# Nanobody recognition of a Nocardioides recombinase domain

The target is a resolvase/invertase-type recombinase catalytic domain-containing protein from Nocardioides.

Target sequence: MSNPRPVLLGYIRADVLKSASRIRRVQAQLASFAHREVFSLGTVYVEEGIDSGVFHSLLDELAHDDSVWGVVVPDLRHLTVVEQLLLRTRGDAAGIPLLIADHARGRLT

Starting nanobody, numbered sequentially along the chain: QVQLVESGGGLVQAGGSLRLSCAASGRTFGNVIMAWFRQAPGKEREFVAAVNLNGNALYADSVKGRFTISRDNAKNTVFLQMNSLKPEDTAVYYCAAPPPFYDWSLAYVGLYWGQGTQVTVSS

This is the structural model for those sequences.
Amino acid sequence: MSNPRPVLLGYIRADVLKSASRIRRVQAQLASFAHREVFSLGTVYVEEGIDSGVFHSLLDELAHDDSVWGVVVPDLRHLTVVEQLLLRTRGDAAGIPLLIADHARGRLT
Amino acid sequence: QVQLVESGGGLVQAGGSLRLSCAASGRTFGNVIMAWFRQAPGKEREFVAAVNLNGNALYADSVKGRFTISRDNAKNTVFLQMNSLKPEDTAVYYCAAPPPFYDWSLAYVGLYWGQGTQVTVSS
Repeated sequence: MSNPRPVLLGYIRADVLKSASRIRRVQAQLASFAHREVFSLGTVYVEEGIDSGVFHSLLDELAHDDSVWGVVVPDLRHLTVVEQLLLRTRGDAAGIPLLIADHARGRLT
Repeated sequence: QVQLVESGGGLVQAGGSLRLSCAASGRTFGNVIMAWFRQAPGKEREFVAAVNLNGNALYADSVKGRFTISRDNAKNTVFLQMNSLKPEDTAVYYCAAPPPFYDWSLAYVGLYWGQGTQVTVSS
């Protein structure tokens, strides 16, 4: 029953959501997204301030954990342009995609 | 456009071996993780194995030591060597890949999936 699944790491910026209840709600939404897509949700990195210290911890886990299938964010407000470029650089080198959970709710046909 | 095509399935006796192939085509398939999933009748689709661009692999516990995933990046092809097959390995095997990282317009939910190839292991 406990077969591993490919892991998605989460990233959210607390300053985008502004409240603990919204952070908890969004974390639950990321978990639901992962499970609907046959993933497991790993560490959800929560950036508490306006800096990239927590983001760099995400990048470090991406570099050293072969079970990581991708990164999920609620939407692109949670990533700066620089962070998007850094993820693209690492993702291209390691083949690790960025997924957007909020986009899934408004599916394109 | 993106296509994943599996091949190599069939009927095999318990203890036997099969090698599955999955060819990826389309301009959006480069440098991504590729994976195998399987689905037995009446069960949920389950993860089998995945391989990253560097060839590092992840396996479900039920297949570890018996299955080997590999890839040929020049041909955009992923393989699953299945040894010591058991009747419980009977399933439709699917190749999967996530949307490419560089195209945010494809960031809607889901993996790209192949059509599947049947593997039947008789006792």

All structures here are computer models, and every effect on binding is predicted from them rather than measured.

## L53→D, Y108→T and G110→D

This variant puts acids at CDR2 position 53 and CDR3 position 110 and trades a CDR3 tyrosine for threonine. The starting nanobody has no reliable placement on the target, so the old residues have no assignable partners. The combination is predicted to impair binding. The variant's placement is also uncertain, leaving no contacts to explain the loss.

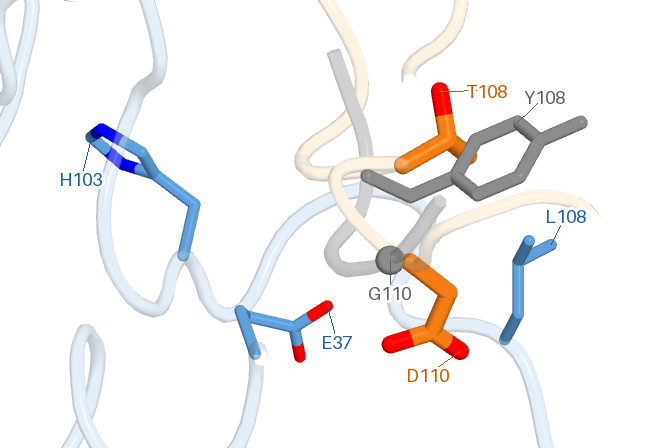
Y108→T and G110→D near target E37, H103 and L108, with old side chains gray, new ones orange and target residues blue. Here and below, any dashes link polar atoms that lie close in one sampled model; the text follows the consensus of the predictions, so the two can differ.

## Y102→F

The substitution removes the hydroxyl from a CDR3 tyrosine with no established partner. Predicted binding is essentially unchanged, and the complex remains poorly defined. The starting design stays as the parent sequence.

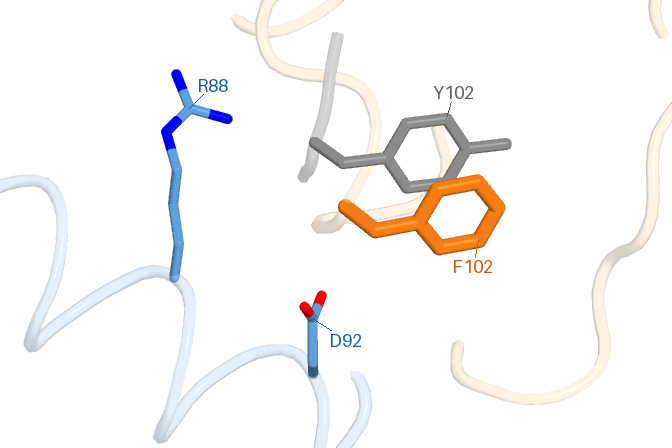
Y102→F with target R88 and D92.

## N31→K, A96→W and Y102→D

CDR1 gains a positive charge, while CDR3 gains a bulky ring at its base and an acid farther along. None of the old residues has known contacts. Together the substitutions are predicted to impair binding, for reasons the still uncertain model cannot show.

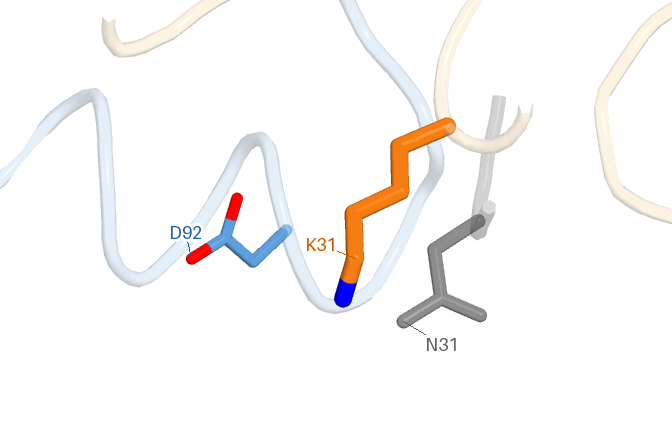
N31→K with target D92.

## L58→F, V109→A and G110→Y

Aromatic rings enter CDR2 and CDR3, and a branched CDR3 side chain shrinks. The old residues again lack defined partners. This variant is predicted to improve binding greatly and becomes the parent sequence.

The nanobody now settles into a definite position. Its F58 lies against target N3, P4, R5, P6 and V38. The backbones of binder A109 and Y110 hydrogen-bond to target E37, with A109 also resting against that helical residue and Y110 against target F39. Flat rings pair well with proline and other nonpolar surfaces, and alanine may let the backbone approach more closely than valine does. The gain belongs to the substitutions as a group.

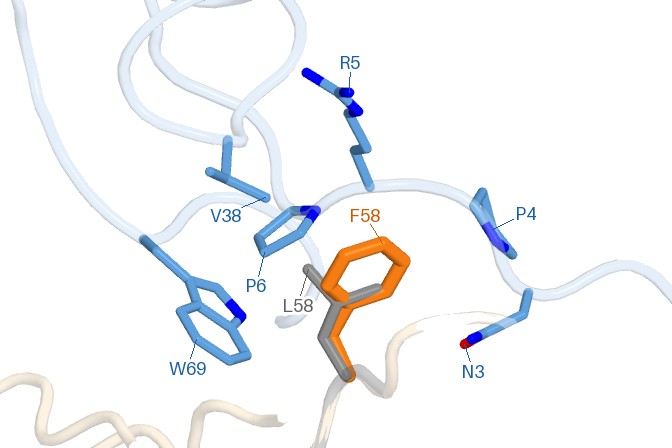
L58→F with target N3, P4, R5, P6, V38 and W69, the old binder superimposed on the new pose.

## W104→A

In CDR3, W104 presses against target L76, Q84 and L98. Cutting it back to alanine is predicted to improve binding, and the substitution is carried forward.

A104 only grazes target L76 and I100. Elsewhere, binder K64 gains a hydrogen bond to the backbone of target M1, and binder F101 loses contact with target L87. The tryptophan may have been too bulky for the loop to sit comfortably, although the contacts alone do not establish this.

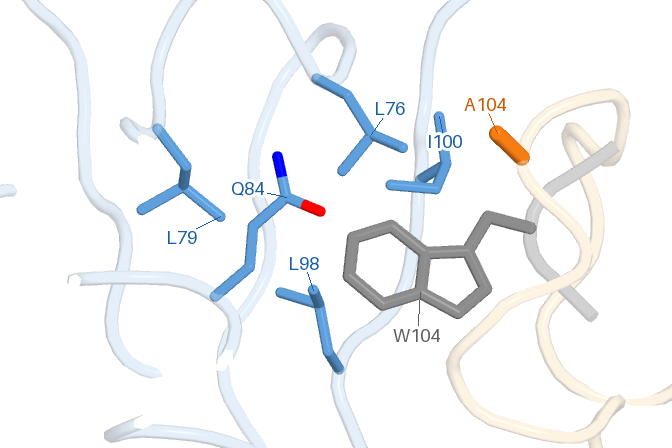
W104→A with target L76, L79, Q84, L98 and I100.

## N52→Y, A57→K and P98→M

In CDR2, N52 rests on target W69, and A57 brushes target N3 and W69. P98 in CDR3 lightly meets target L99, a strand residue. Enlarging all three is predicted to impair binding severely. The defined pose disappears, perhaps through crowding around target W69 or loss of the proline's constraint on CDR3.

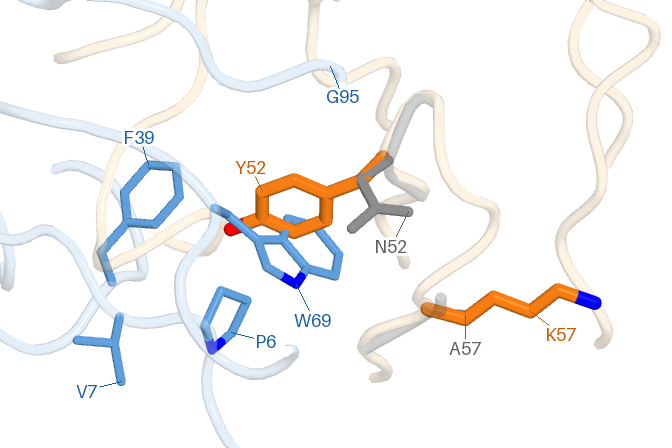
N52→Y and A57→K with target P6, V7, F39, W69 and G95, the variant superimposed on the parent's pose.

## F58→L, F101→L and A109→T

Binder F58 covers target N3 through P6 and V38, while F101 in CDR3 lies against target R88, I96, P97 and L98. Binder A109 adjoins target E37 and bonds to it through the backbone. Predicted binding falls sharply, and no dependable placement remains. Leucine lacks the broad face of either ring, and threonine restores branching at position 109, so any of these could contribute.

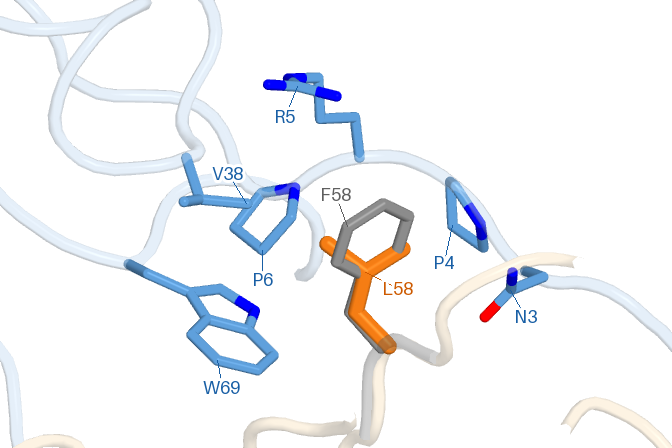
F58→L with target N3, P4, R5, P6, V38 and W69, the variant overlaid on the parent's pose.

## L53→S, F58→T and P98→A

Binder L53 touches target G95, F58 spans the target's N-terminal loop and V38, and P98 skims target L99. These smaller replacements are predicted to impair binding greatly. The model no longer settles on an arrangement, plausibly because short polar side chains cannot replace the nonpolar surface removed from CDR2.

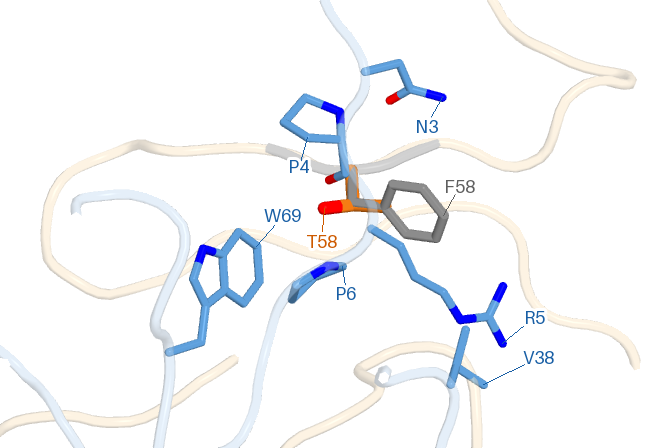
F58→T with target N3, P4, R5, P6, V38 and W69, the variant overlaid on the parent's pose.

## N54→D, F101→M and Y108→D

N54 in CDR2 has no persistent partner. Binder F101 sits against target R88 and I96 through L98, and Y108 brushes target F33, R36 and E37. A large loss of binding is predicted, and the pose becomes uncertain. An aspartate at 108 might be repelled by target E37, and flexible methionine may substitute poorly for a ring.

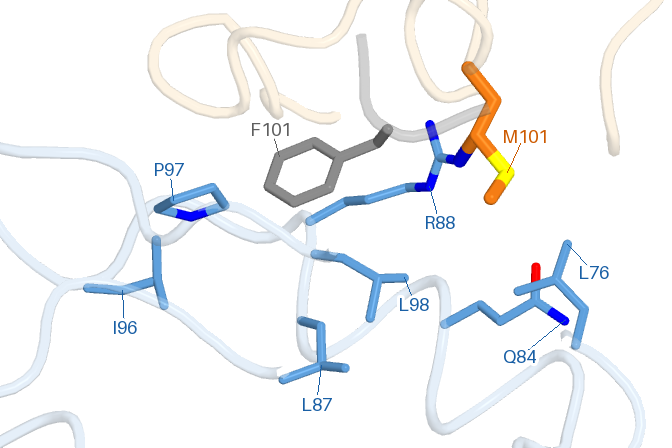
F101→M with target L76, Q84, L87, R88, I96, P97 and L98.

## L53→K, F58→D and F101→L

Charges replace binder L53, beside target G95, and F58, over the target's N-terminal loop. Binder F101, next to target R88 and I96 through L98, becomes leucine. The variant is predicted to impair binding heavily and has no credible docking arrangement. Burying an acid against target prolines and valine would be costly, though it is only one possible cause.

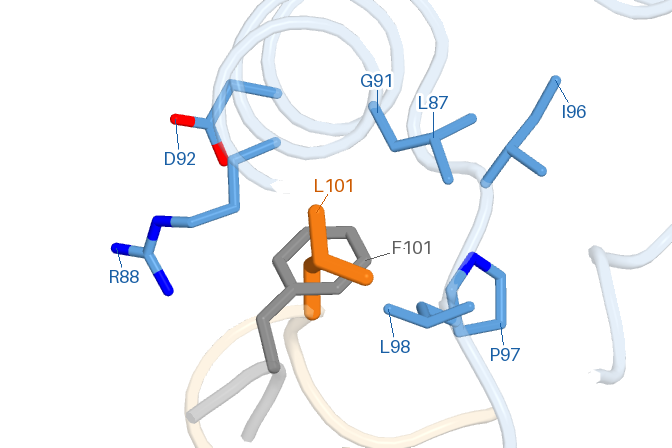
F101→L with target L87, R88, G91, D92, I96, P97 and L98.

## A57→P, Y59→F and F101→L

Binder A57 grazes target N3 and W69. Y59, also in CDR2, lies against target N3 and hydrogen-bonds to it through the backbone, while F101 occupies its patch by target R88 and P97. Predicted binding is much weaker, with no settled pose. Phenylalanine at 59 could in principle keep a backbone bond, so suspicion falls on the recurring F101→L, without proof.

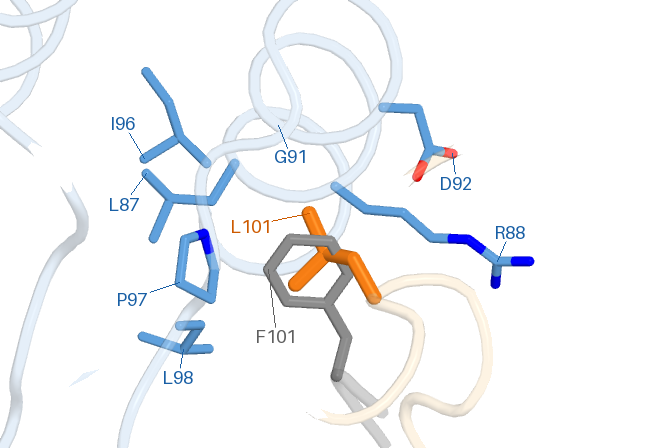
F101→L beside target L87, R88, G91, D92, I96, P97 and L98.

## F58→M, Y59→H and A107→Y

Binder F58 and Y59 both engage the target's N-terminal loop, and A107 in CDR3 touches target H103. Replacing them is predicted to impair binding severely, and the interface loses definition. CDR2 may miss its large rings, or tyrosine may not fit where alanine sits.

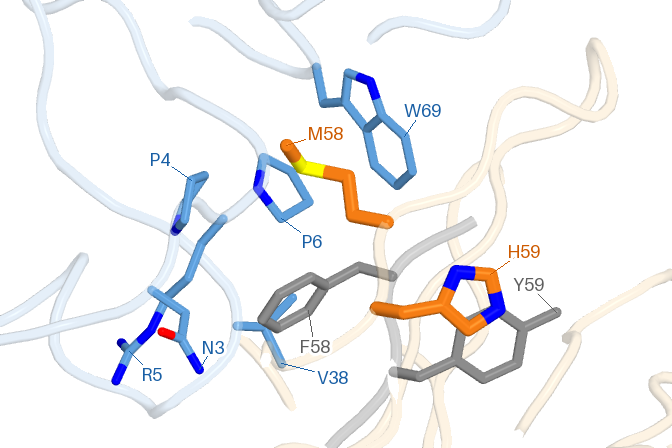
F58→M and Y59→H with target N3, P4, R5, P6, V38 and W69.

## Y102→R

In the current parent sequence, Y102 makes no lasting contact with the target. Arginine here is predicted to impair binding. R102 finds no steady partner either, and binder Y59 loses its packing against target N3. The effect may be indirect, since local contacts do not account for it.

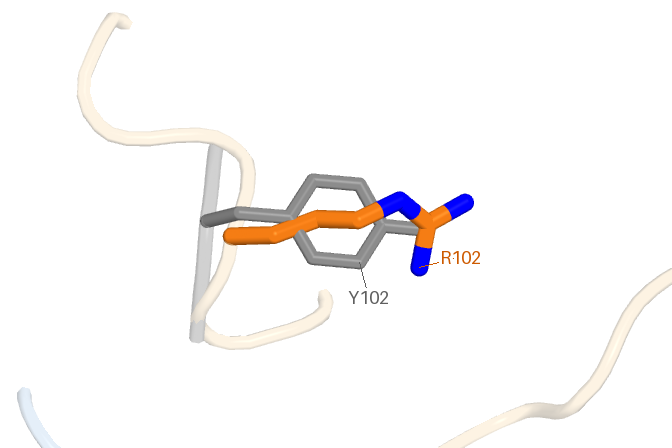
Y102→R, with no target residue close enough to be drawn.

## F58→I

This substitution alone replaces the ring that covers target N3, P4, R5, P6 and V38. It is predicted to impair binding greatly, and the nanobody loses its defined position. Hydrophobicity is apparently insufficient here. A broad, flat face probably suits this proline-containing loop better than a branched chain, consistent with the predicted losses in the variants carrying leucine, threonine, aspartate or methionine.

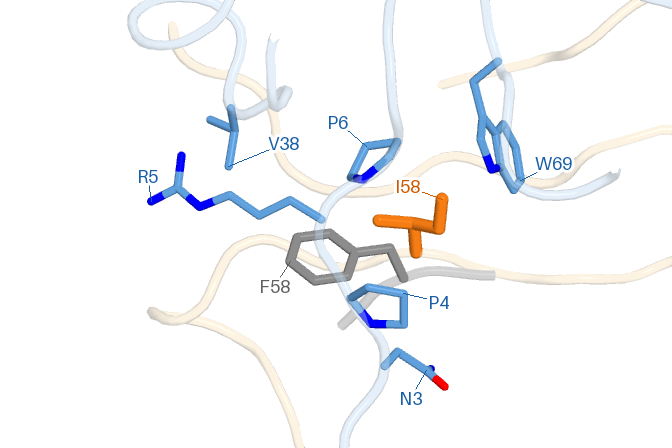
F58→I with target N3, P4, R5, P6, V38 and W69.

## N56→T

N56 in CDR2 rests against target W69. Threonine is similar in size and also polar, yet a steep drop in binding is predicted, with no reliable pose. Its branch near the backbone may disturb the CDR2 turn or fit the tryptophan less well than a planar amide.

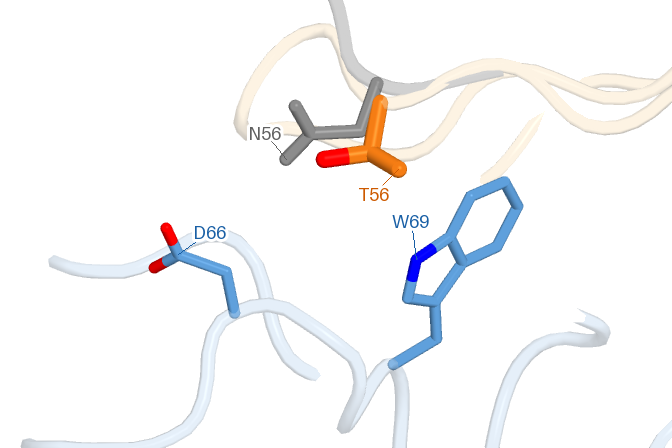
N56→T with target D66 and W69, the variant superimposed on the parent's pose.

## A57→P, S105→V and Y108→G

Binder A57 lightly touches target N3 and W69, S105 in CDR3 has no steady partner, and Y108 skims target F33, R36 and E37. The combination is predicted to improve binding and becomes the parent sequence.

P57 keeps the same light contacts, and V105 remains unengaged. G108, however, forms a backbone-to-backbone hydrogen bond with target I100, a strand residue. Binder A107 gains contact with target D102, while binder K64 loses its bond to target M1. Glycine's flexibility may let CDR3 reach the strand, a freedom the threonine and aspartate tried earlier lack, but no variant isolates its contribution. Proline at 57 is evidently tolerated in this setting.

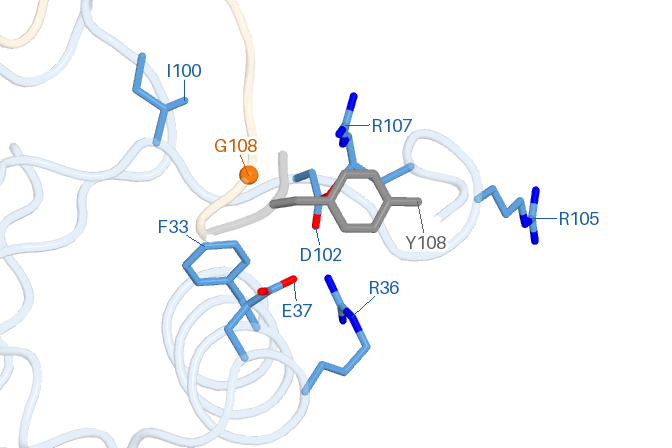
Y108→G with target F33, R36, E37, I100, D102, R105 and R107.

## What the target asks of a binder

The best design carries A57→P, L58→F, W104→A, S105→V, Y108→G, V109→A and G110→Y. It has a confidently modelled interface and is predicted to bind far better than the starting nanobody.

Final sequence: QVQLVESGGGLVQAGGSLRLSCAASGRTFGNVIMAWFRQAPGKEREFVAAVNLNGNPFYADSVKGRFTISRDNAKNTVFLQMNSLKPEDTAVYYCAAPPPFYDAVLAGAYLYWGQGTQVTVSS

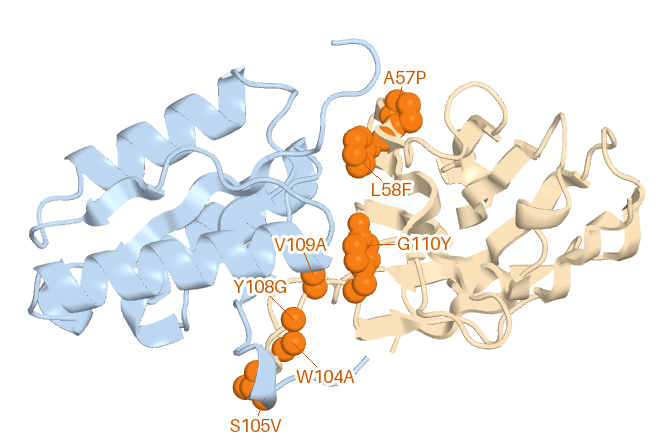
The final complex, with the target pale blue, the binder pale orange and side chains that differ from the start as orange spheres.

The predictions most clearly favor phenylalanine at binder position 58, across target N3 through P6 and V38, with binder Y59 bonding to target N3 alongside. They also favor keeping asparagine at 56. Binder I33, A50 and N52 meet target W69, and the framework rings F37 and F47 close around target V38.

In CDR3, the predictions favor small residues at 104 and 107 through 109, followed by tyrosine at 110. This arrangement allows backbone hydrogen bonds to target I100 and E37 and places binder Y110 against target F39, although only position 104 is tested alone. Binder F101, which finally bonds through its backbone to target R88 and touches target D92, appears worth retaining, though it is only ever replaced alongside other residues.

The substitutions to avoid, by these predictions, are nonaromatic side chains at 58, threonine at 56, arginine at 102 and a return to tryptophan at 104. Added charges and extra bulk beside target W69 are also suspect, on the weaker evidence of combined substitutions.